Designing a minibinder for an Actinomyces metallo-endopeptidase

The target is an ImmA/IrrE family metallo-endopeptidase from Actinomyces, possibly a single domain of the full protein. Its site combines a strand available for backbone pairing, neighbouring helices bearing histidines and charged residues, and loops that present proline, tryptophan and histidine rings.

Target sequence: MPRPTLDALLSHCEAQGVAVTWAPLPAGWEGAWHRRRRTIYLDPCLADWQAVPVLLHEMTHAHLDHDGHQGPAVERRIDEAVARTLLDHHQVARAEAAVGHHLGALAAELDVPVWVIEAWHRTLRAGRHMEGLRQVPPPA

The starting binder, 65 residues long: MERRHGSITSSDAVRDLAEGEITVNDLVILLRVLNDVTPEELRELFAKHGVPEETRRRVMELLAR

Modelled complex:
Amino acid sequence: MPRPTLDALLSHCEAQGVAVTWAPLPAGWEGAWHRRRRTIYLDPCLADWQAVPVLLHEMTHAHLDHDGHQGPAVERRIDEAVARTLLDHHQVARAEAAVGHHLGALAAELDVPVWVIEAWHRTLRAGRHMEGLRQVPPPA
Amino acid sequence: MERRHGSITSSDAVRDLAEGEITVNDLVILLRVLNDVTPEELRELFAKHGVPEETRRRVMELLAR
């Protein structure tokens, strides 16, 4: 399945009454969700390929109607959901065959930030459920 | 990095400052971006989270610039 484009995600936000605004954020911040204003803030320095996973993350907070900080476990689960949206087992297997298993090389090949690859690997290790005919063994 | 993105309010940001998780400059950026509190509400948040008077003065000085 093709990845959502940035434009498709922005259109979805608009349809759901969620504003998306580019604004400077503190160092190390790439995005934020503010429930009362129903607004997602994105770091204007992100390239589109970086912005897509960040926007998906904040859209998940919006969908779940989160208000304020969530705990680390919730944040990790959101990152895992983002990874499952952006990657599939065939795509990752092809990338590994082409460039090996180094996270930086995989991130470049798959056009996602390293944290997406890390979240993908956590999904594999967390004892994911089999879904139909799809099955990928956990890493050794 | 998970990195300081996610659901946030100005109350969270003031608490984060009080707990040493963000700097005074970080709070000023967030207050300007979120733009969701009046000066009276900000004073209430400072009191609620026990922000020292010296730190409150630094925040207000930076916001005035």

At the outset, the binder's strand, residues 4 to 7, and the following Ile8 form backbone hydrogen bonds with target Gly31, Trp33 and His69. The binder's first helix also meets His69, while its second runs from target Pro26 to Tyr41 and His34.

Every structure and binding outcome here comes from computational prediction, and none is measured. Each variant is built on the best design so far, called the template, and compared with it.

What happens with Gly6Ser, which adds a small polar side chain to the binder's strand?

Prediction: The variant scores about level with the template, which stays. Glycine's backbone bonds to target Gly31, Trp33 and Glu58. Serine keeps only the Trp33 pairing but adds hydrogen bonds to target His57 and His61, so gains and losses may cancel.

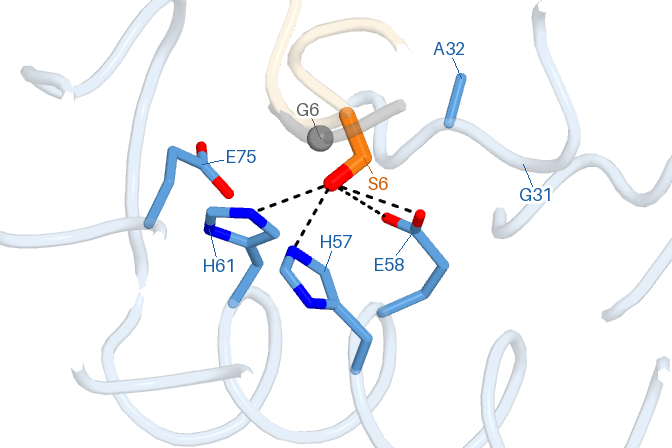
Gly6Ser near target Gly31, His57, Glu58 and His61, with the old residue gray, the new one orange and the target's residues blue. Only one of the repeated predictions is pictured each time, with dashes for its possible hydrogen bonds; only those that persist from model to model count as bonds in the text.

How about Arg4Leu/Ser7Tyr, at the two ends of that strand?

Prediction: Predicted affinity falls sharply. In the template, Arg4 rests against target Trp29, and Ser7 tucks against target His61 and Gly68. The variant cannot be placed reliably. Tyrosine may be too large for serine's space, though either change could be responsible.

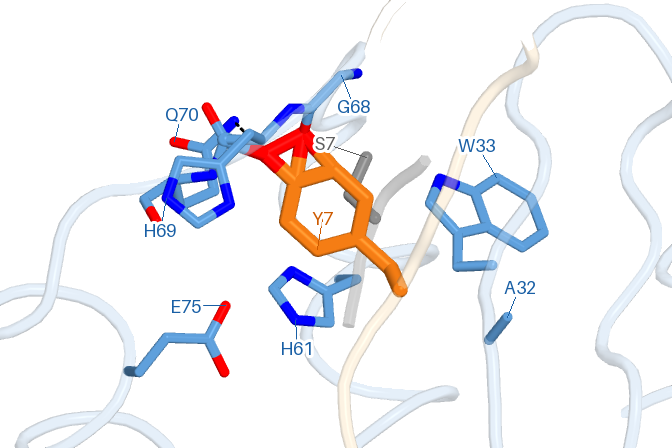
Ser7Tyr among target Trp33, His61, Gly68 and His69.

What if the strand takes two aromatic rings, through Arg4Phe/Gly6Tyr?

Prediction: Modelled binding is essentially unchanged, and the pair is not kept. Position 4 trades contact with target Trp29 for packing on Glu30 and backbone bonds to Glu30 and Gly31. Tyr6 preserves glycine's backbone bonds and touches target Trp29 and Ala32, while binder His5 gains contacts with target Glu30, Val54 and Trp115. Position 6 can evidently hold a large residue, but additional contacts need not improve a design.

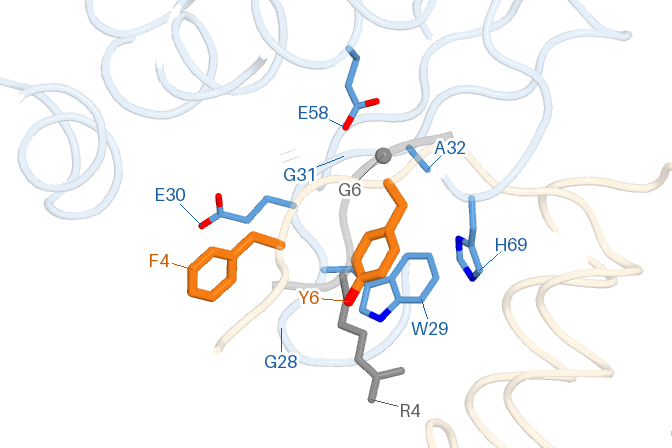
Arg4Phe/Gly6Tyr beside target Trp29, Glu30, Gly31 and Ala32.

What follows from Asp12Leu/Asp36Thr, which removes acids from the first helix and the loop after the second?

Prediction: This variant scores far below the template. Asp12 normally hydrogen bonds to the backbone of target His69, and Asp36 to target His34. Leucine cannot make such a side-chain bond and threonine has a different reach, which may explain why no dependable pose emerges.

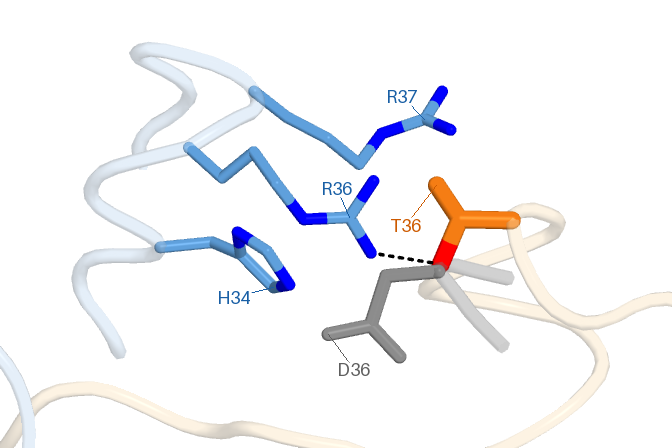
Asp36Thr with target His34, Arg36 and Arg37.

How does Leu34Pro fare at the end of the second helix?

Prediction: It is predicted to bind much worse. Leucine lies against target His34 and Tyr41, with its backbone bonded to Arg37, whereas the proline variant has no clear placement. Proline lacks the amide hydrogen that a helix uses, so it probably distorts this turn as well as removing leucine's packing.

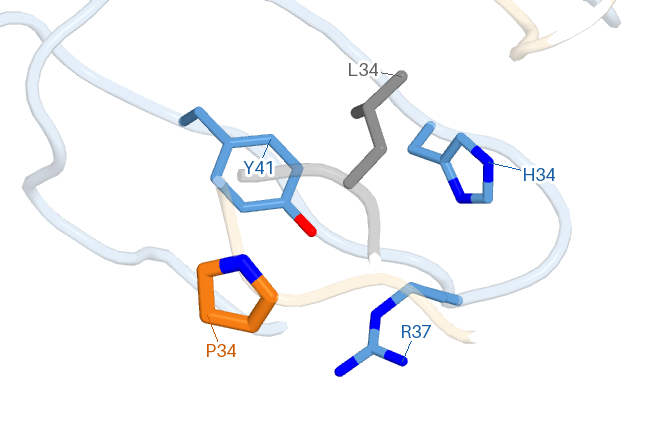
Leu34Pro, laid onto the earlier design's pose, near target His34, Arg37 and Tyr41.

What about Gly6Arg/Asp36Asn, adding a positive charge to the strand and neutralising the loop acid?

Prediction: The pair underperforms heavily in silico. Arg6 reaches target Trp29 and His69 and still pairs with Trp33, but loses the bonds to Gly31 and Glu58. Asn36 only grazes target His34, Arg36 and Arg37, where aspartate makes hydrogen bonds. Serine at position 6 loses the same backbone bonds without penalty, so that loss alone may not explain the drop.

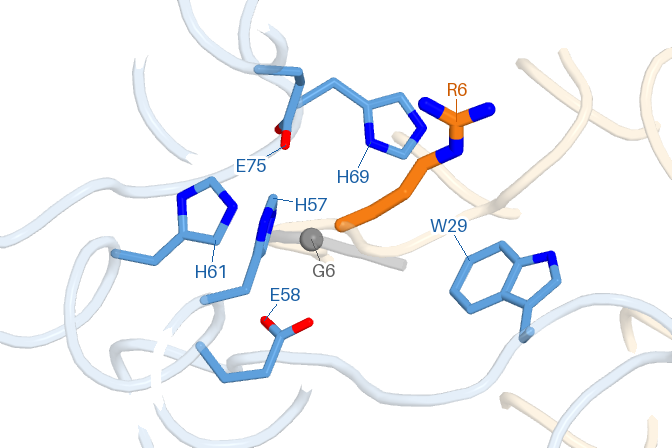
Gly6Arg amid target Trp29, Glu58, His61 and His69.

What do two basic residues on the second helix, Asp26Lys/Val33Arg, bring?

Prediction: The variant scores below the template. Lys26 still touches target Pro26. Arg33 retains valine's contacts with target Ala23 and Tyr41 and adds hydrogen bonds involving Pro24 and Tyr41. Elsewhere, binder Arg3 gains target His69 while binder Arg4 leaves target Trp29. These contacts do not readily explain the decline.

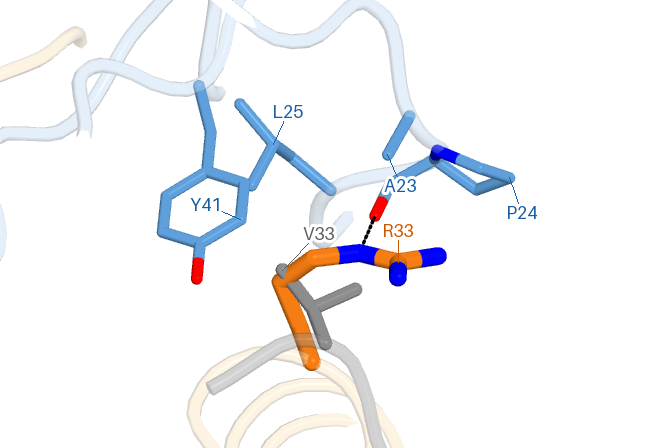
Val33Arg beside target Ala23, Pro24, Leu25 and Tyr41.

And Ser7Ala/Leu30Phe, which takes a hydroxyl off the strand and puts a ring on the second helix?

Prediction: Predicted affinity rises, and this becomes the template. Ala7 gives up serine's hydrogen bond to target Gly68, keeps its other contacts and now also meets Trp33. Phe30, like leucine, lies against target Pro26 and Trp29. A methyl may suit the first spot and an aromatic face the second, but neither change is tested alone.

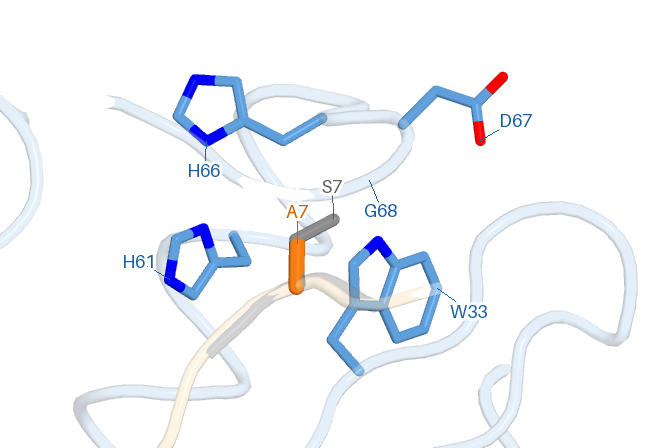
Ser7Ala with target Trp33, His61 and Gly68.

Where does Ile8Val/Leu34Asn lead, with one side chain shortened and another made polar?

Prediction: It scores far below the new template. Ile8, just past the strand, contacts target Trp29 and His69, and Leu34 covers target His34 and Tyr41. No trustworthy pose remains, plausibly because both changes withdraw nonpolar surface from the target's rings.

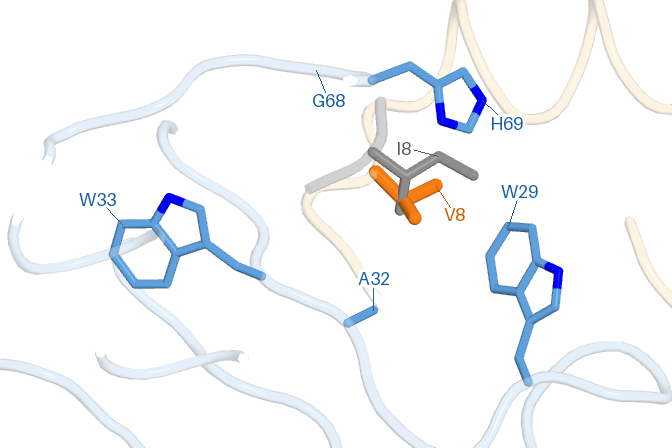
Ile8Val near target Trp29, Trp33 and His69.

What does Leu42Ile do in the binder's third helix?

Prediction: Computed binding holds steady, and the template stays. Neither residue makes lasting contact with the target, so a conservative swap here probably leaves the interface alone.

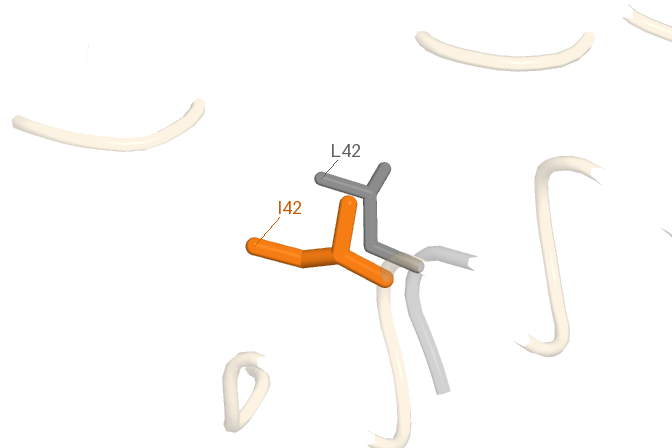
Leu42Ile, with no target residue close enough to be drawn.

What if an acid in each of the first two helices grows longer, as in Asp16Glu/Asp26Glu?

Prediction: Predicted affinity falls steeply. Asp16 touches and hydrogen bonds to target His69, but Glu16 finds no stable partner. Binder Ala7 also loses a bond to His69, and Ile8 its packing there. Glu26 remains on target Pro26. The arrangement around His69 seems sensitive to side-chain length even when charge is preserved.

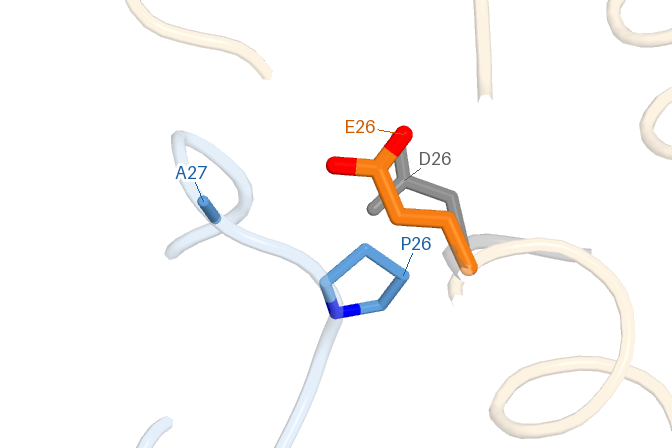
Asp26Glu beside target Pro26 and Ala27.

How does Ala7Ile/Asp12Asn do, with a branched residue in the strand and an amide in the first helix?

Prediction: The variant is predicted to bind far worse. Ala7 and Asp12 both sit against target Gly68 and His69, and once they are replaced the binder's position is uncertain. Crowding by isoleucine and weaker hydrogen bonding by asparagine are both possible causes.

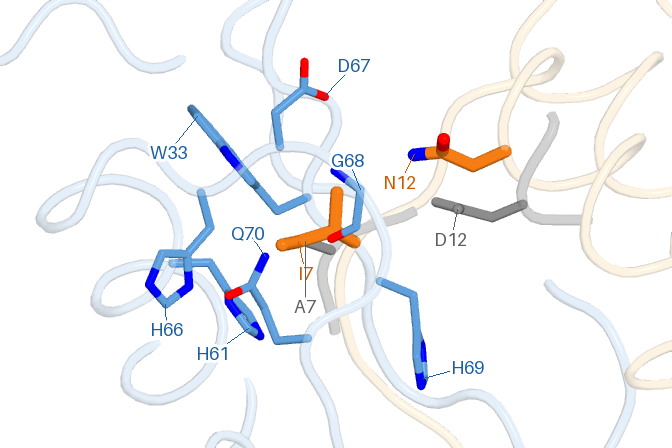
Ala7Ile/Asp12Asn near target Trp33, His61, Gly68 and His69.

What does Asp26Glu do by itself?

Prediction: It underperforms the template in silico. Either acid contacts target Pro26, yet the binder's strand shifts: His5 and Gly6 lose target Gly31, and His5 engages target Glu75. The local contact does not explain this. The decline is milder than with Asp16Glu/Asp26Glu, suggesting that Asp16Glu carries a cost of its own.

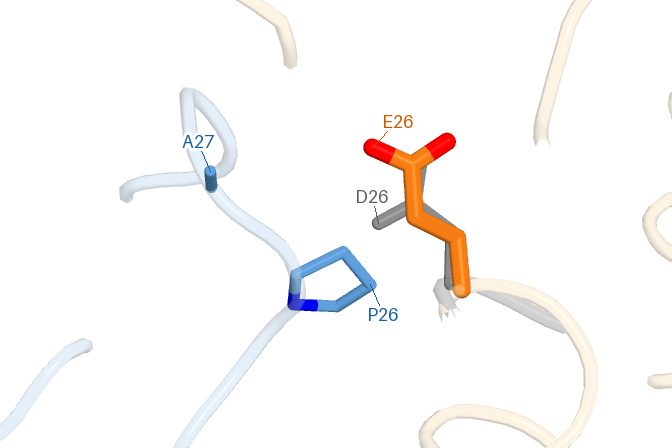
Asp26Glu with target Pro26 and Ala27.

What comes of Ala7Glu/Phe30Leu, placing an acid in the strand and restoring the helix's leucine?

Prediction: The result is a large fall in predicted affinity. No credible pose shows what replaces alanine's fit against target Trp33, His61 and Gly68, or phenylalanine's against Pro26 and Trp29. Because the starting design docks with Leu30, suspicion falls mainly on glutamate, long and charged in an apparently tight space.

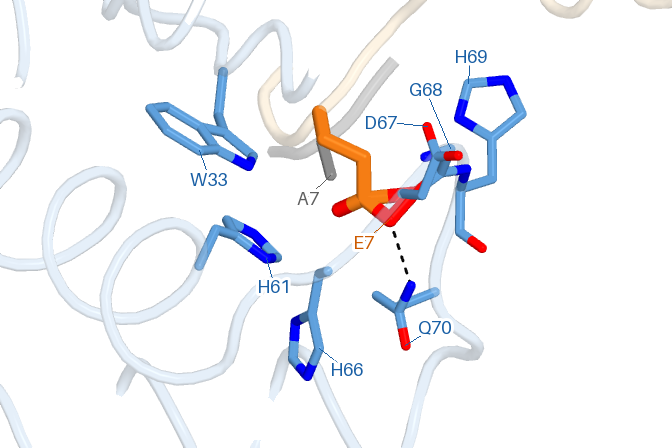
Ala7Glu among target Trp33, His61, Asp67 and Gly68.

How about Ile29Trp, a larger hydrophobic residue on the second helix?

Prediction: The variant ends up scoring far below the template. Isoleucine touches both target Leu25 and Pro26, while the binder's new tryptophan touches only Pro26. A compact, branched side chain probably fits this patch better than a broad, rigid ring.

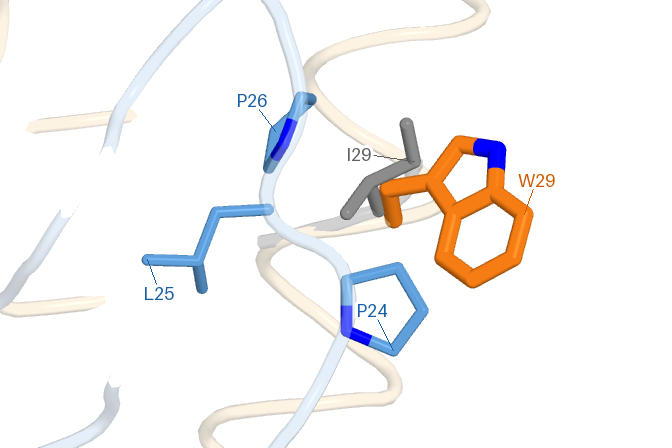
Ile29Trp beside target Pro24, Leu25 and Pro26.

What happens with Arg3Ile/Ile8Trp, in the loops flanking the strand?

Prediction: It is predicted to bind much worse. In this template, Arg3 forms a salt bridge with target Asp79 and leans on Trp115, while Ile8 fits against target Trp29 and His69. The variant has no well-defined pose. Lost charge pairing, excess bulk at position 8 or both could account for that.

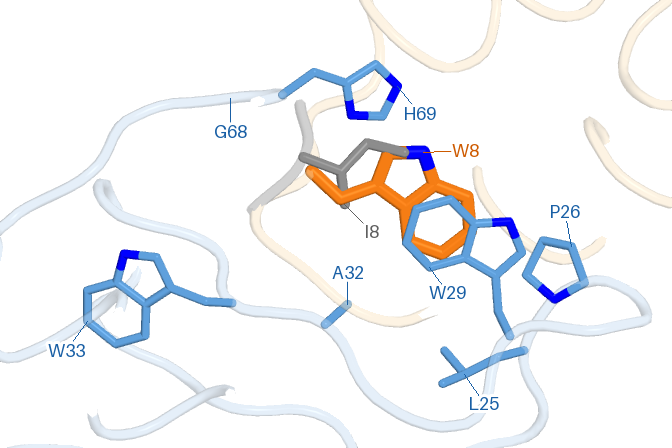
Ile8Trp near target Trp29, Ala32, Trp33 and His69.

And Arg4Lys/Leu34Phe, exchanging basic residues in the strand and ending the second helix with a ring?

Prediction: This variant outperforms the template in silico and replaces it. Arg4 pairs with the backbone of target Gly28 and Glu30 and touches Trp29; Lys4 keeps the Glu30 pairing and rests against Gly28. Phe34 retains leucine's contacts with target His34, Tyr41 and Arg37. Its ring may suit those aromatic neighbours, although the gain belongs to the pair.

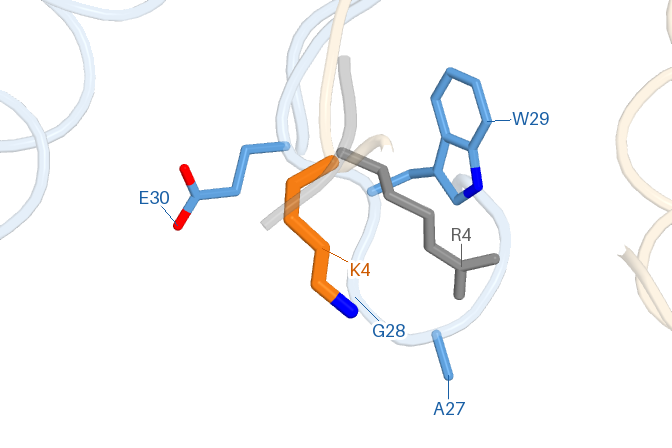
Arg4Lys alongside target Gly28, Trp29 and Glu30.

What is the effect of His5Arg, within the strand?

Prediction: The variant is predicted to bind better and becomes the template. Histidine touches target Gly31 and His57. Arginine keeps His57, reaches Trp115 and forms salt bridges with target Glu30 and Asp79. Binder Arg3 also gains contact with Glu30, while Lys4 loses its packing on target Gly28. This single change earns the credit, probably because its long, positive side chain can reach both acids.

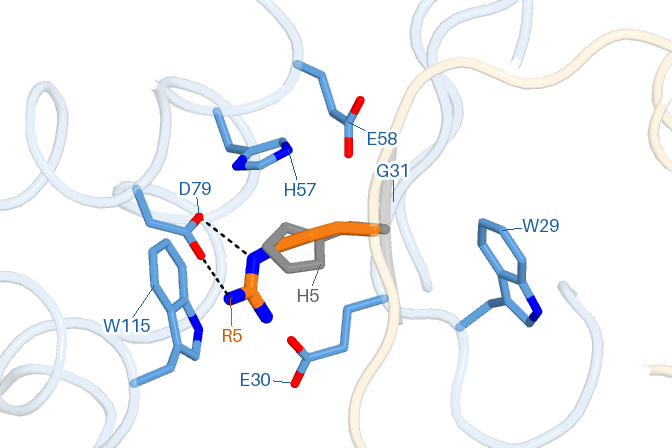
His5Arg with target Glu30, His57, Asp79 and Trp115.

What about Gly6Ser/Ala7Gly, two small changes side by side in the strand?

Prediction: Predicted affinity falls a long way, and the template stays. Gly6 and Ala7 supply backbone bonds to target Gly31, Trp33, Glu58 and His69, but the variant cannot be positioned with confidence. Gly6Ser alone is neutral on the starting design, so the cause may be the lost methyl and added flexibility at position 7, or the combination in this newer setting.

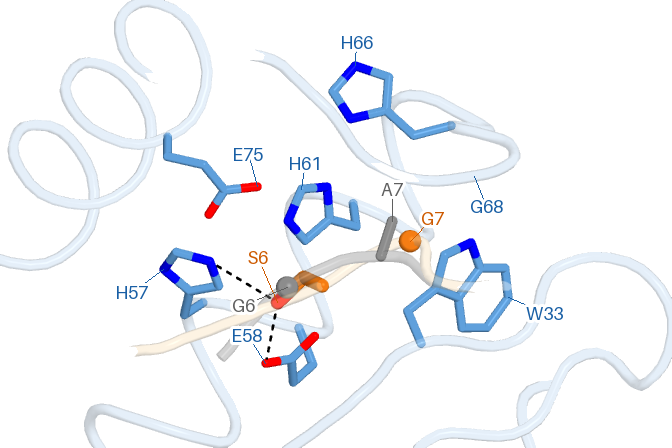
Gly6Ser/Ala7Gly near target Trp33, His57, Glu58 and His61.

The best design overall carries Arg4Lys/His5Arg/Ser7Ala/Leu30Phe/Leu34Phe. It scores far above the starting binder, and its interface is predicted with confidence.

Final sequence: MERKRGAITSSDAVRDLAEGEITVNDLVIFLRVFNDVTPEELRELFAKHGVPEETRRRVMELLAR

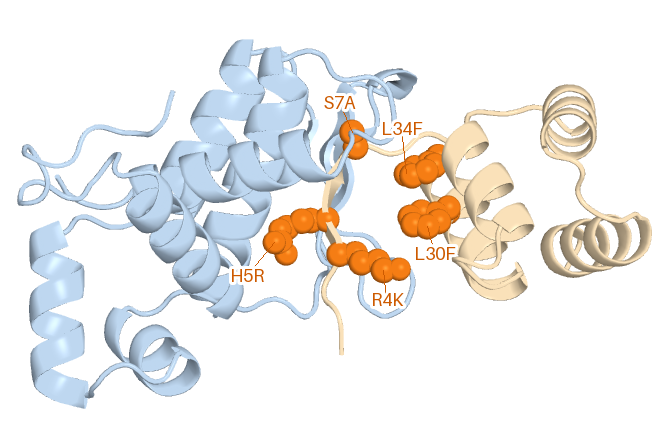
The whole final complex, with the target pale blue, the binder pale orange and the side chains that differ from the start as orange spheres.

What, then, does this target want from a binder? The predictions favor an extended segment at binder positions 4 to 8 whose backbone pairs with target Glu30, Gly31, Trp33 and His69. Along it they favor arginine at 5 to bridge target Glu30 and Asp79, a small alanine at 7 and isoleucine at 8. Lysine serves at 4 and glycine at 6, although both positions tolerate some alternatives.

On the binder's second helix, they favor compact hydrophobic residues at 29 and 33, and phenylalanines at 30 and 34 facing the target's rings, with the caution that each phenylalanine arrives alongside another change. Short acids are preferred at binder positions 12 and 16 beside target His69, at 26 beside target Pro26, and at 36, which in the final design bonds to target His34 and forms a salt bridge with Arg36.

Single changes argue against proline at binder position 34, tryptophan at 29 and glutamate at 26. Paired changes argue, less directly, against bulk, charge or glycine at 7, resizing Ile8, a polar residue at 34, basic residues at 26 and 33 together, and replacing the aspartates at 12, 16 and 36.